The starting design is a nanobody that sits against a largely helical face of the lysozyme inhibitor LprI N-terminal domain-containing protein from Methyloceanibacter methanicus. Every structure and binding outcome here is a prediction, with no laboratory measurement behind it. Residues are numbered sequentially along each chain, without an antibody scheme.

Target: MLIVAWLLSLSVLSANADPEDGPDRLEAANKVIKKKSEELRTRCLENPDIYLPSDAPDYLQGELYERFCWCYGVNSARMGMAELIRKGADGVKSVRTADRYAHAKCYQQAVELGKQQ

Starting nanobody: DVQLVESGGGLVNPGGSLRLSCAASGRTSSIYVMGWFRQAPGKEREFVVAIYNRGSTIDAVSLEGRFTISRDNAKNTVYLQINSLRPEDTAVYYCASIDFFYTGERVREDDIDYWGQGTLVTVSS

Predicted starting complex, target first:
């Protein structure tokens, strides 16, 4: 998944970029992804009532919840950016789907990690 | 599947209050958001208010806080308190739910997974 997102970013940059501008465009894309990831993570950290289902295990709190929000922010930002780059304005619905997938993936990972503690 | 059943509609006087209920049954553990839409005669269905399963709410700005949603998770039921009723609040009110892993801050009709049958609220003029 992450490798595909990185390849899509490089592919878009390569399609319309001067080779000498390649590293600058990749750095710019990564900066946008990092900023979006931080925004999503912060919203997640501040809003457990939105980001946890009502049947979430009690252990999903503290450091484990923080790890969940970090996973979610990074995955949603990367996958969402990849969809926007690939589809442009038509990618808005795909960004919403990517966000739900990142949320579900990271939630399942956090639940499983907590069972092992 | 989820079934949503509304109740509490009826005829009310302007300035009055009404409480609608929506009971969910079926696969209720998958419900992430419950909320209300309404459809006035000759108009498109519009969002009113919604509540996440842990209590955070999403309100339509144009309704000026006259609509309050609450949730009883033990009963899988949400309530809509409508205060200071006006004739323009006359509409069919629909309960709606959204399944798993919804984090959006705006609820659109396209986001809804299940709809109730609707309950009519008539505010006399």

The binder's Y32 in CDR1 and Y52, N53 and R54 in CDR2 gather around the target's D49 to S54, where a helix runs into a loop. CDR3 lies along the target helix bearing R96, R100 and H103, and its E105 and D111 form salt bridges with target R43 and R96, respectively.

The first variant makes the CDR3 swaps F100D, F101H and Y102Q. The binder's F100 and F101 hydrogen-bond through their backbones to target R100, F101 rests against target H103, A104 and Y107, and Y102 grazes target I50 and R100. The result is a large predicted loss. No reliable pose emerges; stripping out this hydrophobic run may remove an anchor, but no single swap can be blamed.

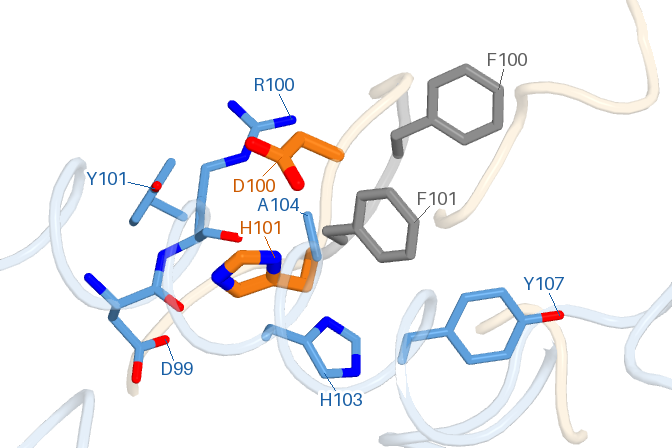
F101H and F100D are laid onto the earlier pose near target R100, H103 and Y107, with old side chains gray, new ones orange and target residues blue. These views use one predicted model apiece and draw its polar contacts as dashes; the text counts only contacts that most of the models share.

Next, Y32W is paired with G104W. The binder's Y32 hydrogen-bonds to the backbone of target I50 and L52 and leans on L52 and P53, while G104 has no lasting contact. This variant is predicted to bind more tightly and becomes the current lead. W32 keeps the bond to I50 and spreads across target Y51, L52, P53 and H103, and W104 reaches target M1 and I3, though binder T103 loses its hydrogen bond to target D99. The larger rings probably bury more surface, but their shares cannot be separated.

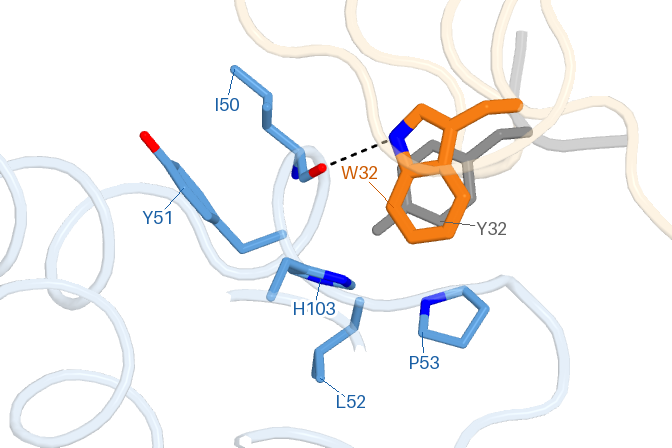
Y32W is shown with target I50, Y51, L52, P53 and H103.

F101W enlarges a ring that, in the current lead, nestles among target Y51, Y72, D99, R100 and H103. It is predicted to bind far worse. Tryptophan keeps most of these neighbours but loses Y72, and binder N53 leaves target S54. The pocket may be too tight to seat the larger ring without shifting the binder.

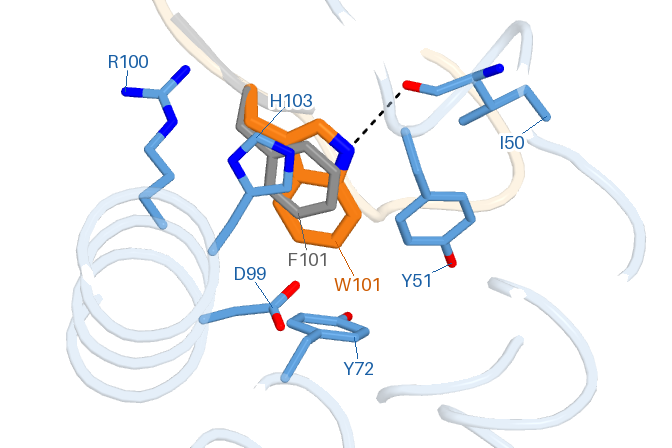
F101W is shown among target Y51, Y72, D99, R100 and H103.

F101H puts a smaller, polar ring in place of the same pocket-filling phenylalanine. The swap is predicted to weaken binding. Histidine still meets target Y51 and H103 and adds a hydrogen bond to target D99, but it misses Y72. That bond apparently cannot repay the lost nonpolar contact.

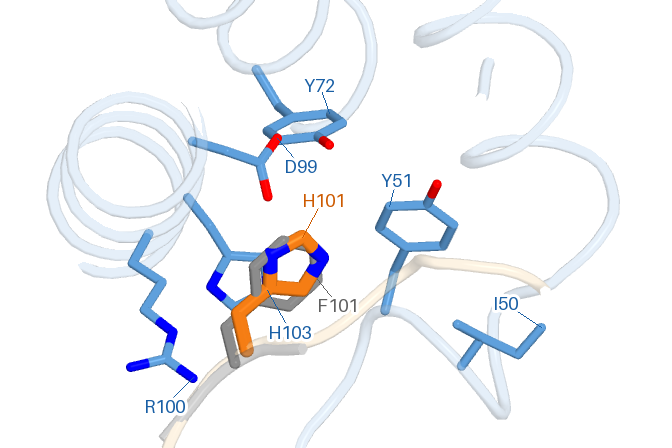
F101H is shown beside target Y51, Y72, D99 and H103.

F101G removes the side chain from that pocket altogether. This variant is inferior by the score. Glycine only brushes target R100 and H103, while binder F100 picks up target P53, H103 and A104. This partial compensation may explain why emptying the position costs less than enlarging it.

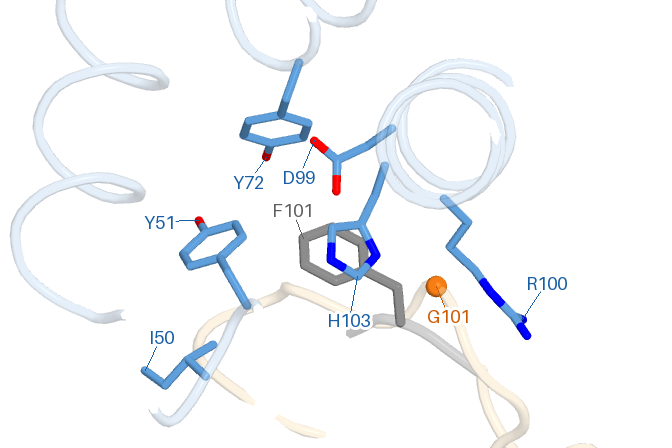
F101G is shown with target Y51, Y72, R100 and H103.

S30R, N53R and T103P arrive together, one in each CDR. The binder's S30 has no steady partner, N53 lies against target P53 and S54, and T103 touches target Y51. Together they give a predicted gain, and all are carried into the current lead. R30 remains unengaged and R53 only skims S54, but P103 keeps Y51 and gains a backbone hydrogen bond to target R43. Binder W104 now lies across target R96, D99 and R100, while some other contacts lapse. Proline may hold CDR3 in a useful shape, though it is not tested alone.

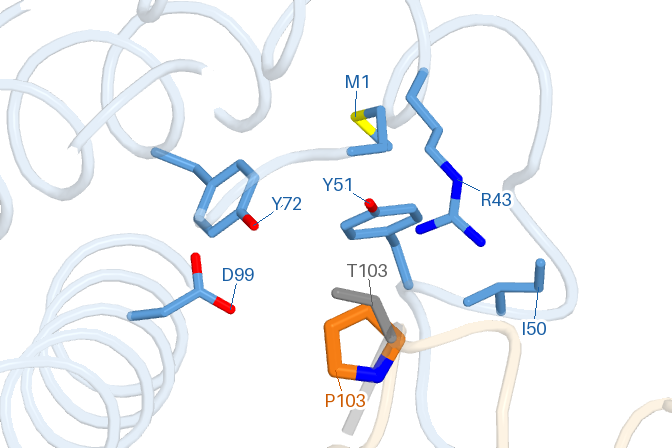
T103P is shown near target R43, I50, Y51 and Y72.

Y52Q and F100D replace aromatic residues that rest on target I50 and R100, respectively. The pair is predicted to bind more weakly. D100 forms a salt bridge with R100, but Q52 lets go of I50, and binder R54 slips off target P53 and S54. A looser CDR2 may outweigh the new charge pair, or the aspartate may carry a cost of its own.

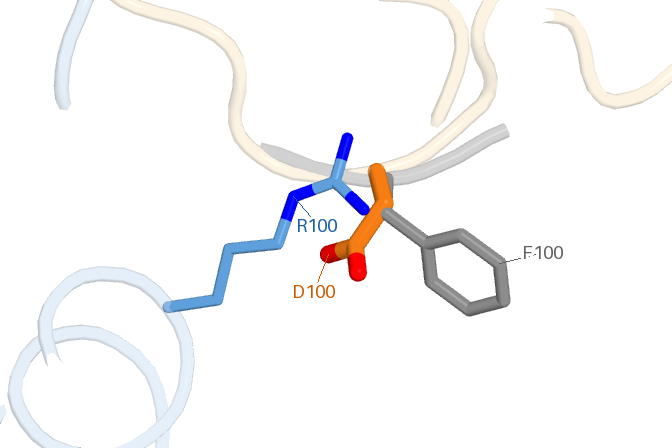
F100D is shown next to target R100.

Another variant combines F101L with R108F. The binder's F101 fills its pocket by target Y51 and Y72, and R108 lies against target R96 despite their like charges. It is far inferior by the score. The complex cannot be modelled with confidence. Given the other swaps at 101, the loss of the flat phenyl ring is a plausible cause, although R108F may contribute.

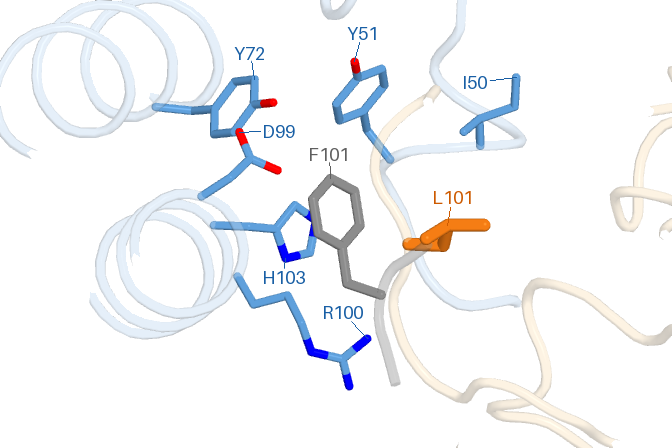
F101L is shown among target Y51, Y72, R100 and H103.

R54N shortens a CDR2 arginine that stretches along target D49, L52, P53 and S54, salt-bridging D49 and hydrogen-bonding to the P53 backbone. Alone, it is predicted to weaken binding sharply. No dependable pose is found. Asparagine has neither the charge nor the reach of arginine, which suggests that this position is an anchor.

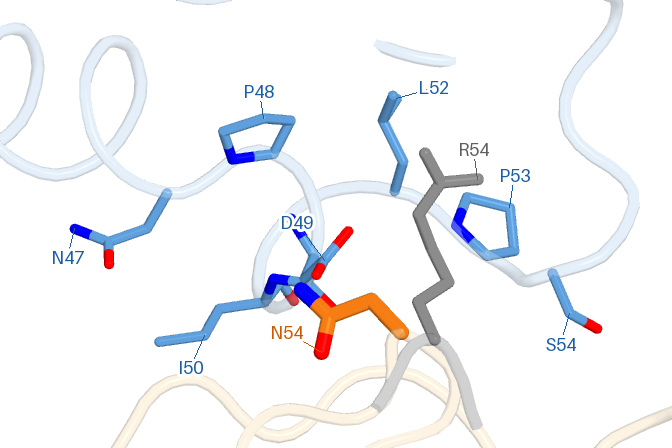
R54N is laid onto the earlier pose beside target D49, L52, P53 and S54.

Y52R, S56D and F101L follow as a set. The binder's Y52 covers target I50, S56 lightly touches target D49 and I50, and F101 occupies its pocket. The predicted loss is large. The binder's placement becomes uncertain. An aspartate near D49 could be repelled, and both aromatic contacts are disturbed, so several causes are possible.

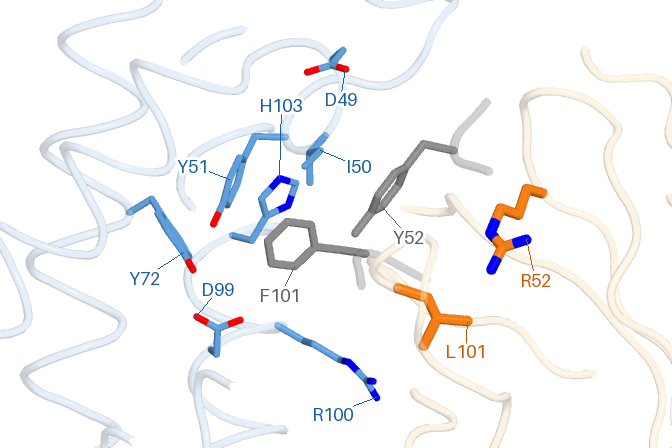
F101L and Y52R are shown with target D49, I50, Y51, Y72 and H103.

R54E and F101Q alter the arginine paired with target D49 and the ring lodged by target Y51 and Y72. This variant is predicted to bind much more weakly. Again there is no trustworthy pose. Glutamate would probably face D49 with a like charge, and glutamine would bring a polar group into an aromatic pocket.

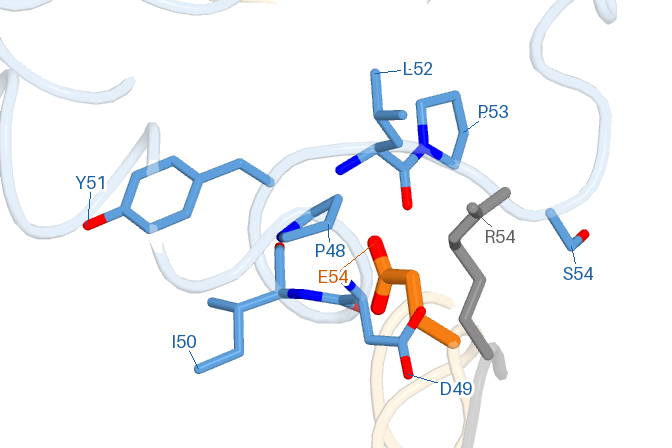
R54E is laid onto the earlier pose near target D49, L52, P53 and S54.

I98L moves a branch point in a CDR3 residue that only grazes target R100. It is predicted to bind far worse. The model settles on no convincing pose, and so slight a contact does not explain why. Isoleucine may support the loop's shape from within.

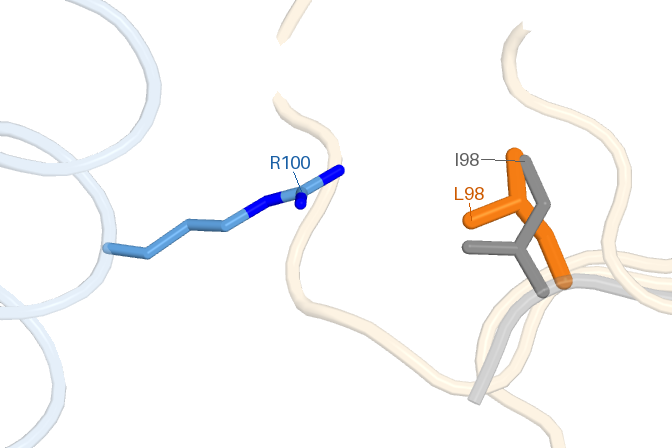
I98L is shown near target R100.

W104G is combined with R108Y. The binder's W104 lies on target L2, R96, D99 and R100, and R108 crowds target R96. Predicted binding is about unchanged, and the current lead stays. G104 makes only glancing contact, Y108 meets target M1, and binder D99 regains a backbone hydrogen bond to target R100. Relief of charge repulsion may offset the missing ring, or neither position may matter much.

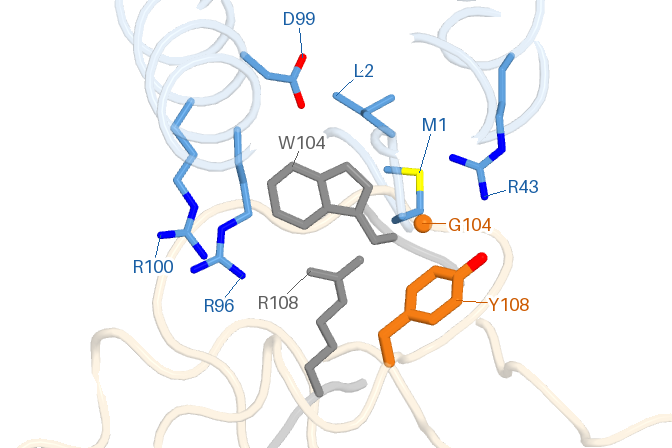
W104G and R108Y are shown with target M1, L2, R96, D99 and R100.

F100N replaces the phenylalanine resting on target R100 with a small, neutral, polar residue. The variant is far superior by the score and becomes the current lead. N100 still touches R100, and binder R53 settles against target S54. These modest changes do not account for the size of the gain, especially as the S54 contact also appears in variants that do not improve. Asparagine may suit the loop's shape or its polar surroundings better.

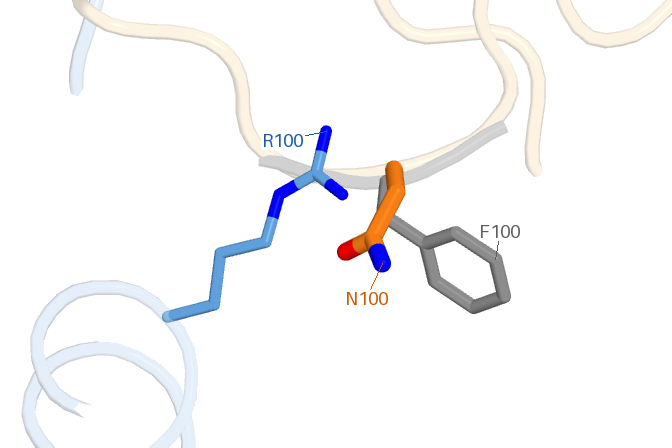
F100N is shown next to target R100.

W104R exchanges the ring lying across target R96, D99 and R100 for a positive side chain. It is predicted to weaken binding, so W104 is kept. R104 retains only R96, placing like charges together, and binder R53 leaves target S54. Since glycine is tolerated here alongside R108Y, repulsion seems a likelier cause than lost bulk alone.

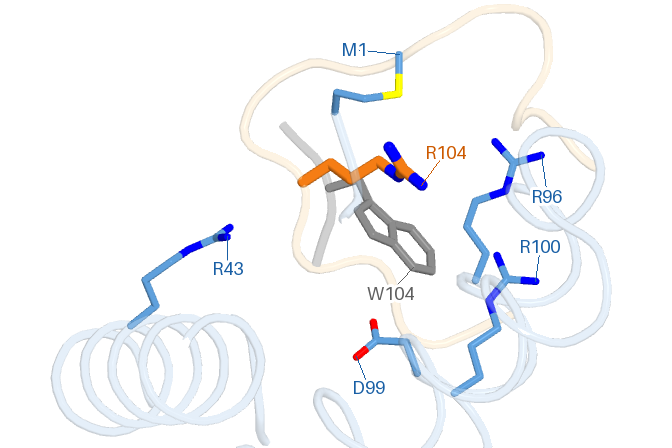
W104R is shown near target R96, D99 and R100.

The best design overall is the F100N variant, which also carries S30R, Y32W, N53R, T103P and G104W. It has a confidently modelled interface and is predicted to bind far better than the start.

Final nanobody: DVQLVESGGGLVNPGGSLRLSCAASGRTSRIWVMGWFRQAPGKEREFVVAIYRRGSTIDAVSLEGRFTISRDNAKNTVYLQINSLRPEDTAVYYCASIDNFYPWERVREDDIDYWGQGTLVTVSS

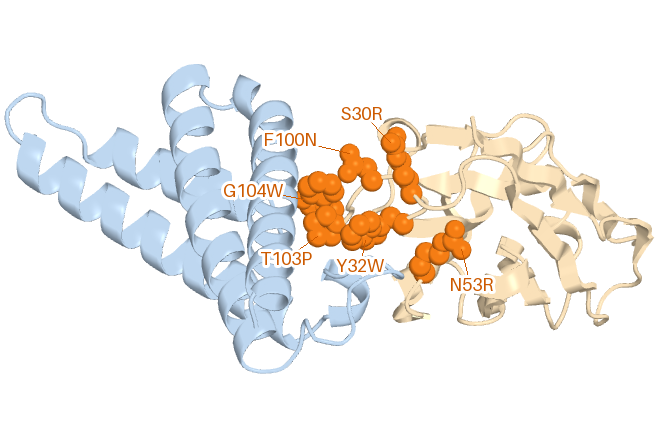
The whole final complex is shown with the target pale blue, the binder pale orange and side chains that differ from the start as orange spheres.

The predictions favor a binder with two main anchors: phenylalanine at 101, in the pocket formed by target Y51, Y72, R100 and H103, and arginine at 54, reaching along the target loop and pairing with D49. They also favor keeping isoleucine at 98 and using asparagine rather than phenylalanine at 100. Aromatic residues at 32 and 52 over the target's I50 to P53, proline at 103 and tryptophan at 104 belong to the best design, but their evidence comes mostly from combined swaps. The binder's acidic E105 and D111 complement target R43 and R96, though neither is varied. The predictions argue against resizing the ring at 101 or making it polar, giving up the long positive side chain at 54, and adding positive charge at 104 beside target R96.